This design series concerns a small binder of 65 residues against the YbaK/aminoacyl-tRNA synthetase-associated domain-containing protein from Peptoclostridium sp. Every structure and every binding outcome described here is a computer prediction; nothing has been measured at the bench.

Target sequence: MLENSIDAEQFVYEDICHSAEDAAVAAGTTLENIVKNICLVDPEGNLIVAILKGDDKFDLKKITEFLSIKKLKTATPEQILEKTGYICGGVPSFSYPATFIIDSRVMESDCVFTGGGSQFSLVKISPKVLQEANSGKIVDIRK
Starting binder sequence: GRFELVEEFVVEFDGDRYEVEVYRLKGTDMYYLFIENITEDDWYDLSIFFGDEKPEDRLEYVLSR

Folding the sequences together gives this model.
Amino acid sequence: MLENSIDAEQFVYEDICHSAEDAAVAAGTTLENIVKNICLVDPEGNLIVAILKGDDKFDLKKITEFLSIKKLKTATPEQILEKTGYICGGVPSFSYPATFIIDSRVMESDCVFTGGGSQFSLVKISPKVLQEANSGKIVDIRK
Amino acid sequence: GRFELVEEFVVEFDGDRYEVEVYRLKGTDMYYLFIENITEDDWYDLSIFFGDEKPEDRLEYVLSR
Repeated sequence: MLENSIDAEQFVYEDICHSAEDAAVAAGTTLENIVKNICLVDPEGNLIVAILKGDDKFDLKKITEFLSIKKLKTATPEQILEKTGYICGGVPSFSYPATFIIDSRVMESDCVFTGGGSQFSLVKISPKVLQEANSGKIVDIRK
Repeated sequence: GRFELVEEFVVEFDGDRYEVEVYRLKGTDMYYLFIENITEDDWYDLSIFFGDEKPEDRLEYVLSR
């Protein structure tokens, strides 16, 4: 269960969301209102989470330049579980320690759906509340 | 750990190379397909499926949509 101090609405579904596209269908919305939480690790093992709309691609170079680091890699499922406490596919945009980077296009939506803590759950939340919850930096990190 | 790597390979699709990793969540029939574009370093996706589906069919769906 996510932090109950966050102004957000959790939805639980009977069927698993296989992908962001399935999540959009389950939520009755479109992919542009889904956000994905791309888990990355730096060479020292620090977790960086890039938050983008479901239909956007990230630009790794923009991320590494913003952080002033040379290298990032996608996290393995084991690293995701260890560092977030959540199984991959269900990772929310908050409630665990990480450096959060929010793509500027995410802030353009009135509400978005993010991971709800399991593969069967989403959280509907405004981008402003999402940013408050994770202290994320708003940066143009999409292609 | 909680995950078992069951397959790992590289495929070429539409001129780009993709690294594919398939994990099983131990003790379950749940599988996690991770795919990333290693030519452009610009795309990463996760698809979850059950053991009654073949990984190659899931991969084809992911790449063709």

The starting design lays its strands across the target. Binder Phe3 sits among target Pro77, Glu78, Leu81, Ile87 and Cys88, with Tyr23, Tyr32, Phe34 and Leu46 touching parts of the same patch. Along strand 4, Trp43 lies on target Lys57, Tyr44 on Ile38, Phe58 and Thr74, Ile48 on Ile16 and Gln119, and Phe50 on Ile16 and His18. Charge pairs join binder Asp42 to target Lys143 and binder Arg65 to target Glu21.

The first round takes Tyr23Gln, on strand 2. Modeling suggests that, upon this replacement, the binder loses a great deal of affinity for the target. Tyr23 rests on target Pro77, whereas the model cannot place Gln23 with confidence. Probably a flexible polar side chain is a poor substitute for an aromatic ring against proline. The starting design stands.

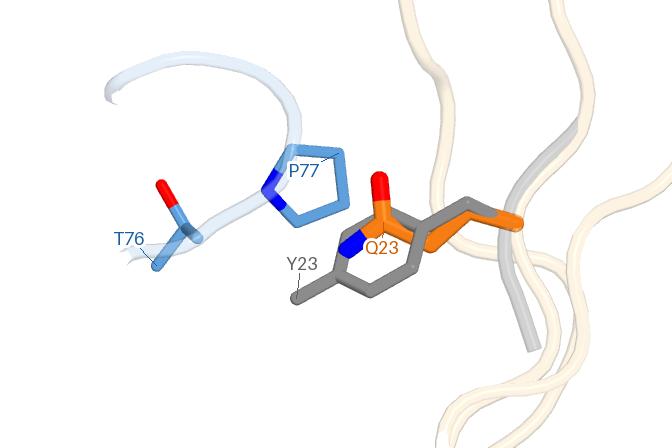
Close-up of Tyr23Gln with target Thr76 and Pro77; the old side chain is gray, the new one orange and the target's residues blue. Dashes in these pictures mark polar contacts in a single prediction; some don't hold up in repeat predictions, and the text doesn't count them.

Next comes Tyr44His, in the middle of strand 4. Bearing this replacement, the binder is predicted to bind the target with about unchanged strength. Tyr44 touches target Ile38, Phe58 and Thr74; His44 keeps only Ile38. Binder Phe34 meanwhile gains contact with target Ile80, which may offset part of the loss. The replacement is not carried forward.

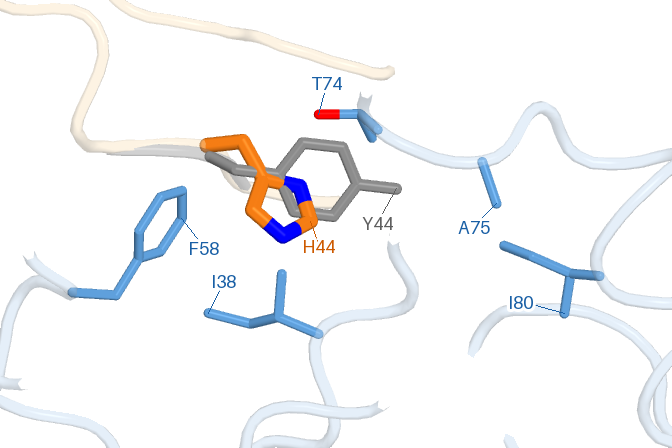
Close-up of Tyr44His with target Ile38, Phe58, Thr74, Ala75 and Ile80.

The following round pairs Met30Pro on strand 3 with Leu46Met on strand 4. Variant Met30Pro/Leu46Met is predicted to be roughly affinity-preserving. Met30 has only loose contact with target Ile16 and Gln119, and Pro30 has none that lasts. Leu46 sits against target Cys88, while Met46 merely grazes His18, Ser19, Cys88 and Gly89. Binder Leu25 picks up target Ile87, possibly a compensation. The two replacements are not separated, so neither can be judged alone, and the starting design remains the best so far.

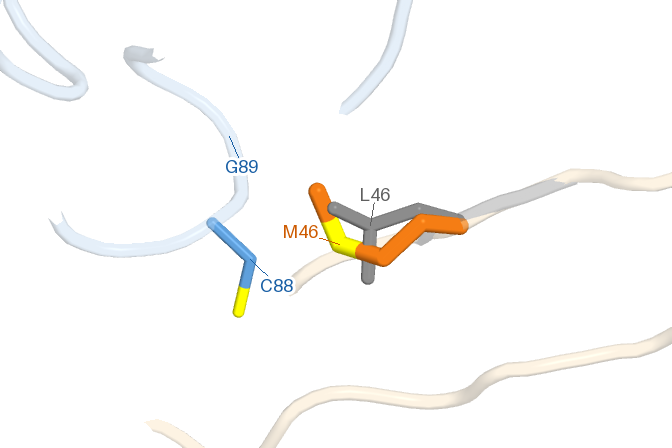
Close-up of Leu46Met with target Cys88 and Gly89.

Position 44 returns with Tyr44Phe, which removes the hydroxyl and keeps the ring. As for this replacement, the binder ends up binding better, by prediction. Phe44 holds the same three target residues as Tyr44: Ile38, Phe58 and Thr74. Elsewhere, binder Phe34 gains target Ile80, Glu40 forms a salt bridge with target Lys143, and Asp42 reaches target Lys57. A plausible reason is that the less polar ring suits Ile38 and Phe58 better. Tyr44Phe is kept, and the design carrying it becomes the best so far.

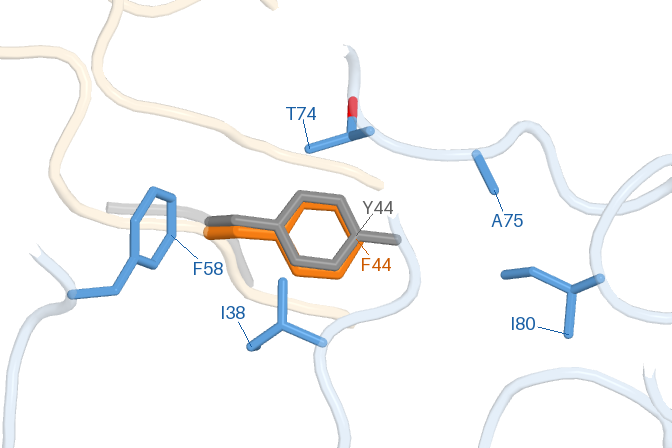
Close-up of Tyr44Phe with target Ile38, Phe58, Thr74, Ala75 and Ile80.

Asp45Glu lengthens an acidic side chain next door on strand 4. As a result of this replacement, predicted affinity more or less holds. Asp45 lies near target Glu21, a pairing of like charges; Glu45 instead lies loosely by target Ser19. Neither acid makes a favorable contact of any weight, which may be why little changes. Asp45 stays.

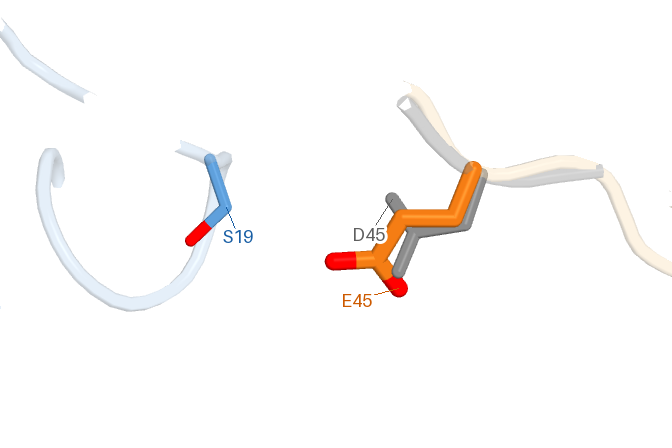
Close-up of Asp45Glu with target Ser19.

Phe34Ile exchanges an aromatic ring for a smaller branched side chain on strand 3. With this replacement assessed, the binder is predicted to perform much like the best design so far. Phe34 touches target Pro77, Ile80 and Cys88, and Ile34 retains only Pro77. Binder Leu46 gains target Gly89. Both side chains are hydrophobic, which perhaps keeps the cost small. Phe34 stays.

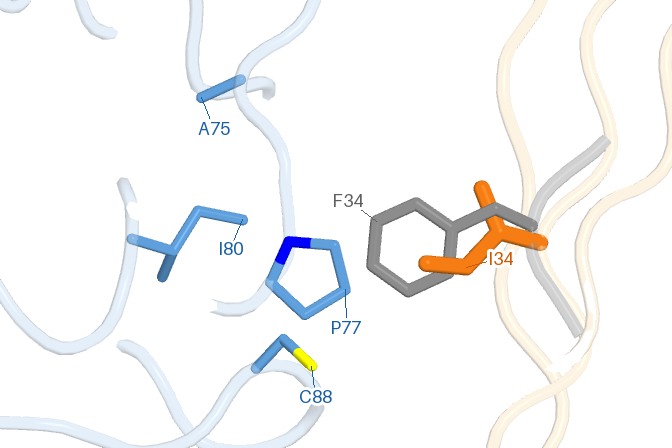
Close-up of Phe34Ile with target Ala75, Pro77, Ile80 and Cys88.

Trp43Lys puts a positive charge where strand 4 meets target Lys57. Modeling suggests that, upon this replacement, the binder loses affinity for the target. Trp43 covers Lys57, but Lys43 settles on nothing. The Glu40 salt bridge to target Lys143 and the backbone pairing of Asp42 with target Phe58 also disappear. Like charges at 43 and 57 probably repel each other. The replacement is dropped.

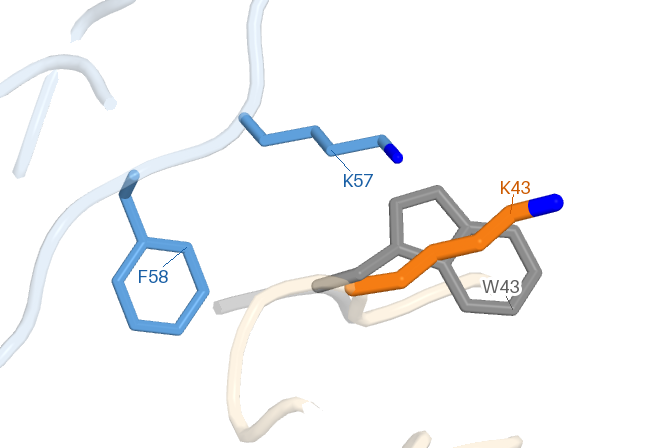
Close-up of Trp43Lys with target Lys57 and Phe58.

Tyr23Trp brings a larger aromatic ring to the site over target Pro77. Bearing this replacement, the binder is expected to bind with about the same strength. Trp23 still covers Pro77 and adds target Thr76. It seems that the extra surface buys little once an aromatic ring is in place. Tyr23 stays.

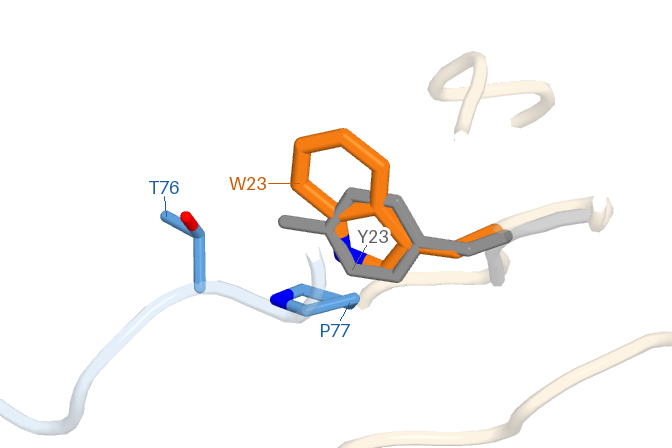
Close-up of Tyr23Trp with target Thr76 and Pro77.

Tyr32Ser, on strand 3, trades a large ring for a small polar side chain. Variant Tyr32Ser is predicted to be strongly affinity-lowering. Tyr32 touches target Ile87 and Cys88 and hydrogen-bonds to target Gln119; Ser32 touches only Pro77. Phe34 loses target Ile80 and Cys88, and Glu36 loses its hydrogen bond to target Thr74. New contacts from Met30 and Ile48 do not make up the difference. Serine is probably too small to fill the space the ring occupied. Tyr32 stays.

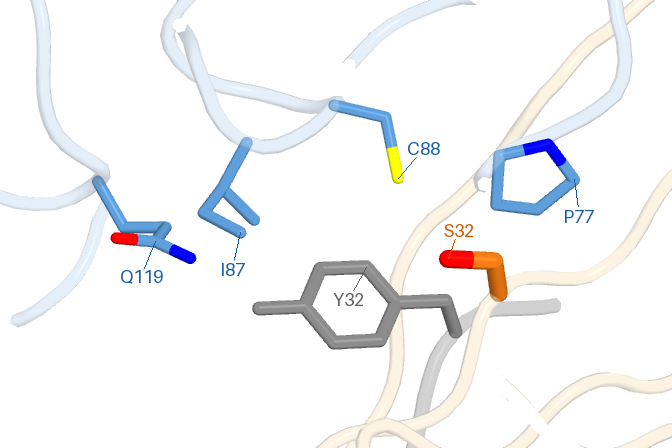
Close-up of Tyr32Ser with target Pro77, Ile87, Cys88 and Gln119.

Phe49Trp enlarges a strand 4 side chain at the margin of the interface. As for this replacement, the binder ends up binding worse, according to the model. Both Phe49 and Trp49 only skim target His18, so the local contact does not explain the drop. Asp42 loses target Lys57 and Ile48 loses target Gln119, though whether these shifts are the cause is unclear. Phe49 stays.

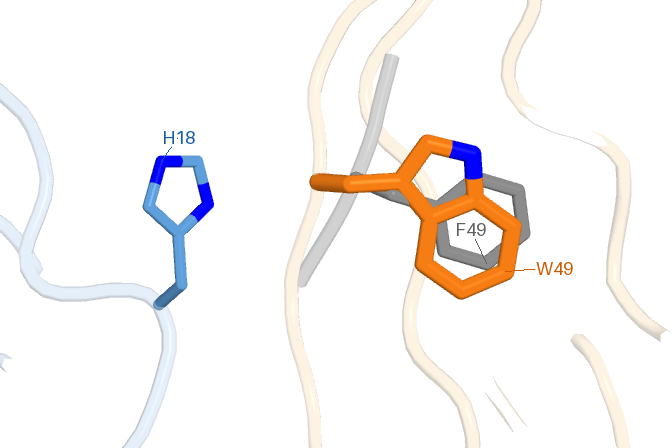
Close-up of Phe49Trp with target His18.

Two replacements arrive together: Glu36Met on strand 3 and Arg65Ile at the C-terminal end. As a result of Glu36Met/Arg65Ile, predicted affinity increases. Glu36 hydrogen-bonds to target Thr74, whereas Met36 sits on target Phe58. Ile65 still touches target Glu21 but gives up Arg65's salt bridge. Asp41 gains a backbone pairing with target Leu60, and Leu46 gains Gly89. A hydrophobic side chain may suit Phe58, but the pair is not separated here and the credit stays shared. Both are carried forward in the new best design so far.

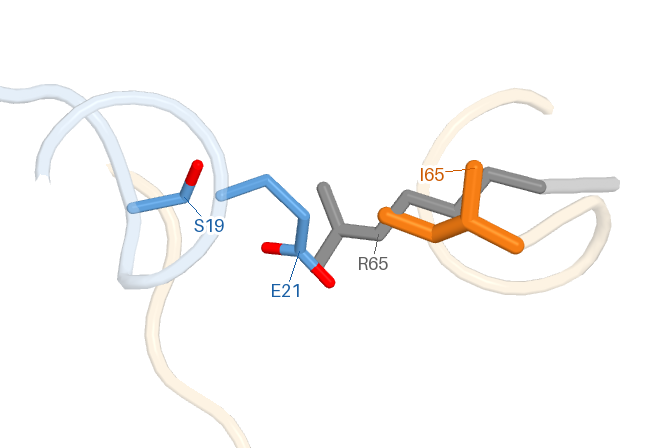
Close-up of Arg65Ile with target Ser19 and Glu21.

Ile48Met places a longer, flexible side chain on strand 4. With this replacement assessed, the binder is predicted to underperform the best design so far. Met48 keeps target Ile16, His18 and Gln119, adds Gly89, and preserves the backbone hydrogen bonds to His18. Asp41 loses its pairing with target Leu60. More contact thus accompanies a weaker prediction, and the contacts offer no clear reason. Ile48 stays.

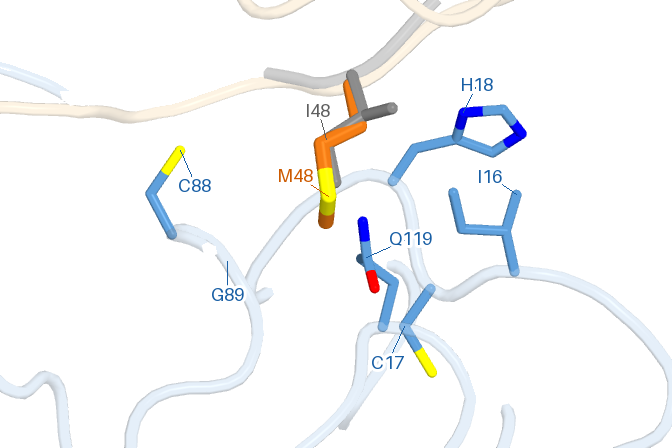
Close-up of Ile48Met with target Ile16, Cys17, His18, Cys88, Gly89 and Gln119.

Ile48Leu comes next, joined by Phe49Tyr. Modeling suggests that, upon Ile48Leu/Phe49Tyr, the binder loses affinity for the target by a wide margin. Leu48 reproduces every contact of Ile48, and Tyr49 grazes target His18 just as Phe49 does. The losses lie elsewhere: Met36 from target Phe58, Glu40's backbone from Lys143, and Asp41 from Leu60. Why they follow is not evident, nor which replacement matters more. Neither is kept.

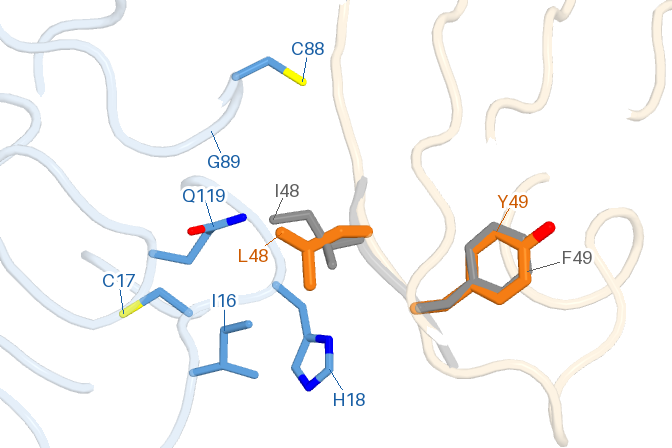
Close-up of Ile48Leu/Phe49Tyr with target Ile16, Cys17, His18, Cys88, Gly89 and Gln119.

Phe50Met replaces a ring near the end of strand 4 with a flexible chain. Bearing this replacement, the binder is predicted to bind about as strongly as before. Phe50 rests on target Ile16 and His18, while Met50 has only a light touch on Ile16. This contact may therefore contribute little to the prediction. Phe50 stays.

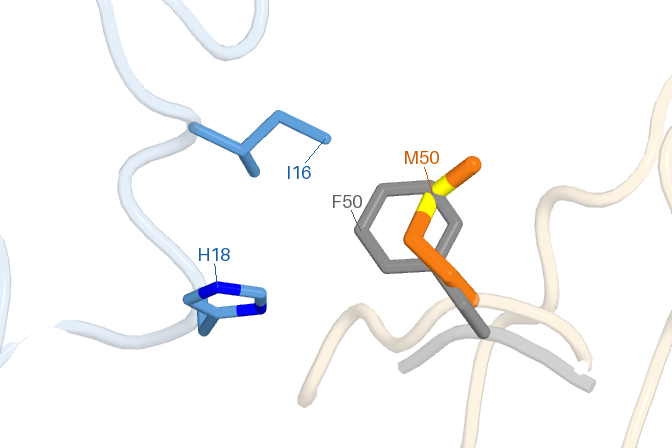
Close-up of Phe50Met with target Ile16 and His18.

Ile48Ser puts a small polar side chain at position 48. Variant Ile48Ser is predicted to be affinity-enhancing. Ser48 gives up the hydrophobic contacts with target Ile16, His18 and Gln119, keeps the backbone hydrogen bonds to His18, and adds hydrogen bonds to His18 and Gln119. Met30 gains Ile16 and Tyr32 gains further contact with Gln119, though Leu46 loses Gly89. The likely advantage is a polar group beside polar neighbors, which Ile, Met and Leu cannot supply. Ile48Ser is carried forward, setting a new best design so far.

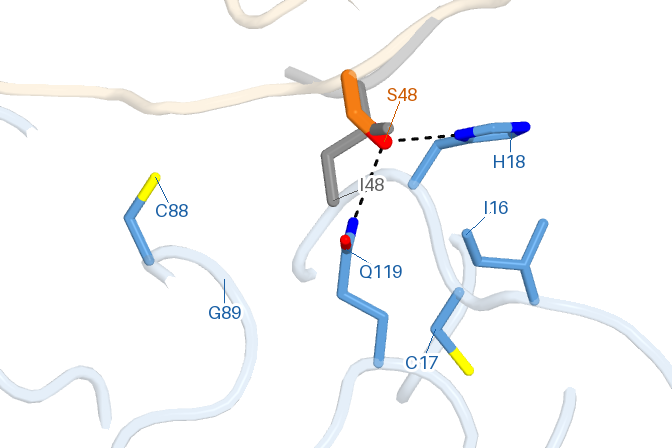
Close-up of Ile48Ser with target Ile16, Cys17, His18, Cys88, Gly89 and Gln119.

Phe3Lys, on strand 1, changes the ring at the center of the hydrophobic patch. As for this replacement, the binder ends up binding far worse in the prediction. Phe3 touches target Pro77, Glu78, Leu81, Ile87 and Cys88, and its backbone hydrogen-bonds to Glu78. Lys3 has no reliably modeled position. A charged side chain is presumably a poor match for so hydrophobic a pocket, even with Glu78 nearby. Phe3 stays.

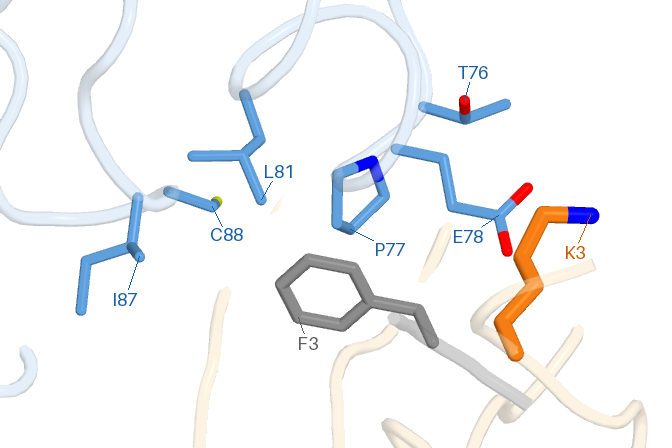
Close-up of Phe3Lys with target Thr76, Pro77, Glu78, Leu81, Ile87 and Cys88.

Tyr23Phe removes only the hydroxyl from the ring at position 23. As a result of this replacement, predicted affinity stays about level. Phe23 covers target Pro77 as Tyr23 does, so the hydroxyl appears to matter little here. Tyr23 stays.

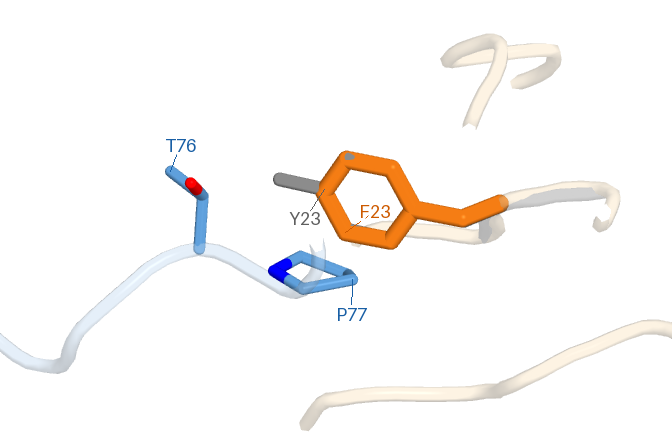
Close-up of Tyr23Phe with target Thr76 and Pro77.

Ile65Arg restores the original residue at position 65. With this replacement assessed, the binder is predicted to perform about like the best design so far. Arg65 regains its salt bridge with target Glu21 and still touches it, yet the prediction hardly moves. Perhaps an exposed charge pair at the chain's end adds little. Ile65 stays.

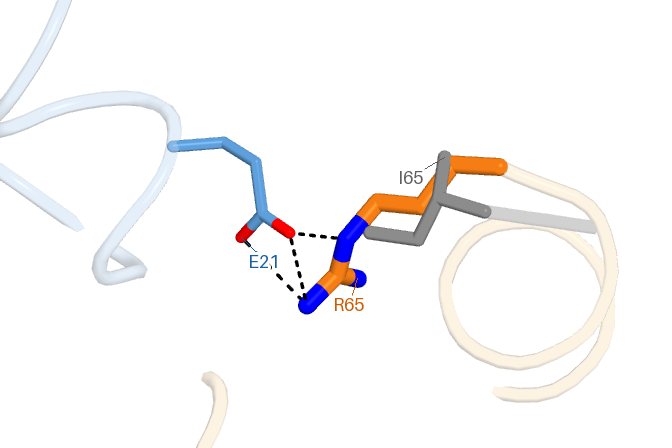
Close-up of Ile65Arg with target Glu21.

Phe50Trp tries a larger ring at position 50. Modeling suggests that, upon this replacement, the binder roughly retains its affinity for the target. Trp50 keeps target His18 but loses Ile16, and Met30 shifts from Ile16 to His18. These small exchanges may simply balance. Phe50 stays.

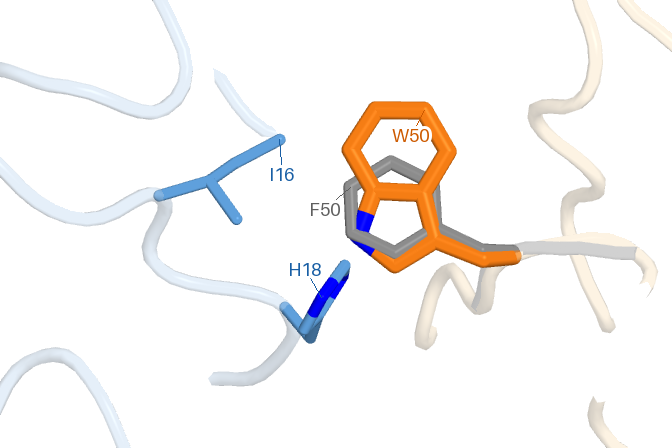
Close-up of Phe50Trp with target Ile16 and His18.

The overall best is therefore the design carrying Glu36Met/Tyr44Phe/Ile48Ser/Arg65Ile, predicted to bind far better than the starting one.

Final binder sequence: GRFELVEEFVVEFDGDRYEVEVYRLKGTDMYYLFIMNITEDDWFDLSSFFGDEKPEDRLEYVLSI

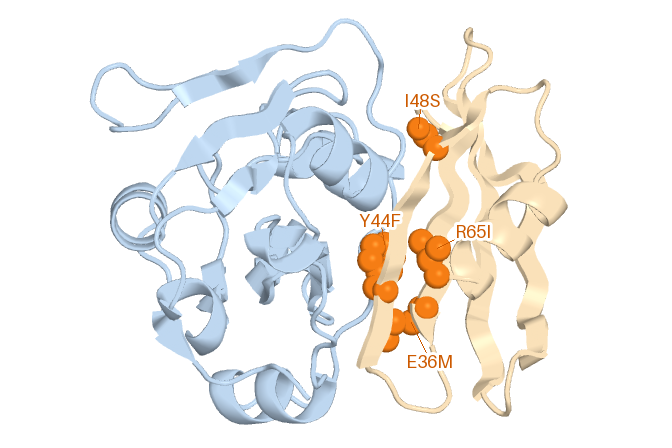
The whole final complex, with the target pale blue, the binder pale orange and the side chains that differ from the start shown as orange spheres.

Taken together, the predictions favor a binder that keeps aromatic rings over the target's hydrophobic patch. Phe3 among Pro77, Leu81, Ile87 and Cys88 should not give way to lysine, nor Tyr32 by Ile87, Cys88 and Gln119 to serine. Position 23 needs a ring against Pro77, and Tyr, Trp and Phe serve about equally, while glutamine does not. Position 34 tolerates Phe or Ile. Beside Ile38 and Phe58, position 44 favors Phe over Tyr, with His no better than Tyr. Position 43 favors Trp over Lys next to Lys57. Position 48, close to His18 and Gln119, favors small, polar serine; Met is worse than Ile there, and Leu is doubtful, having been tried only alongside Phe49Tyr. Position 49 is best left as Phe, although the contacts do not say why. Methionine at 36, against Phe58, looks promising, but it arrived with Arg65Ile; the later return to Arg65 changed little, which hints that Met36 matters more without proving it. Positions 45, 50 and 65 are forgiving of the changes tried, so effort is better spent elsewhere.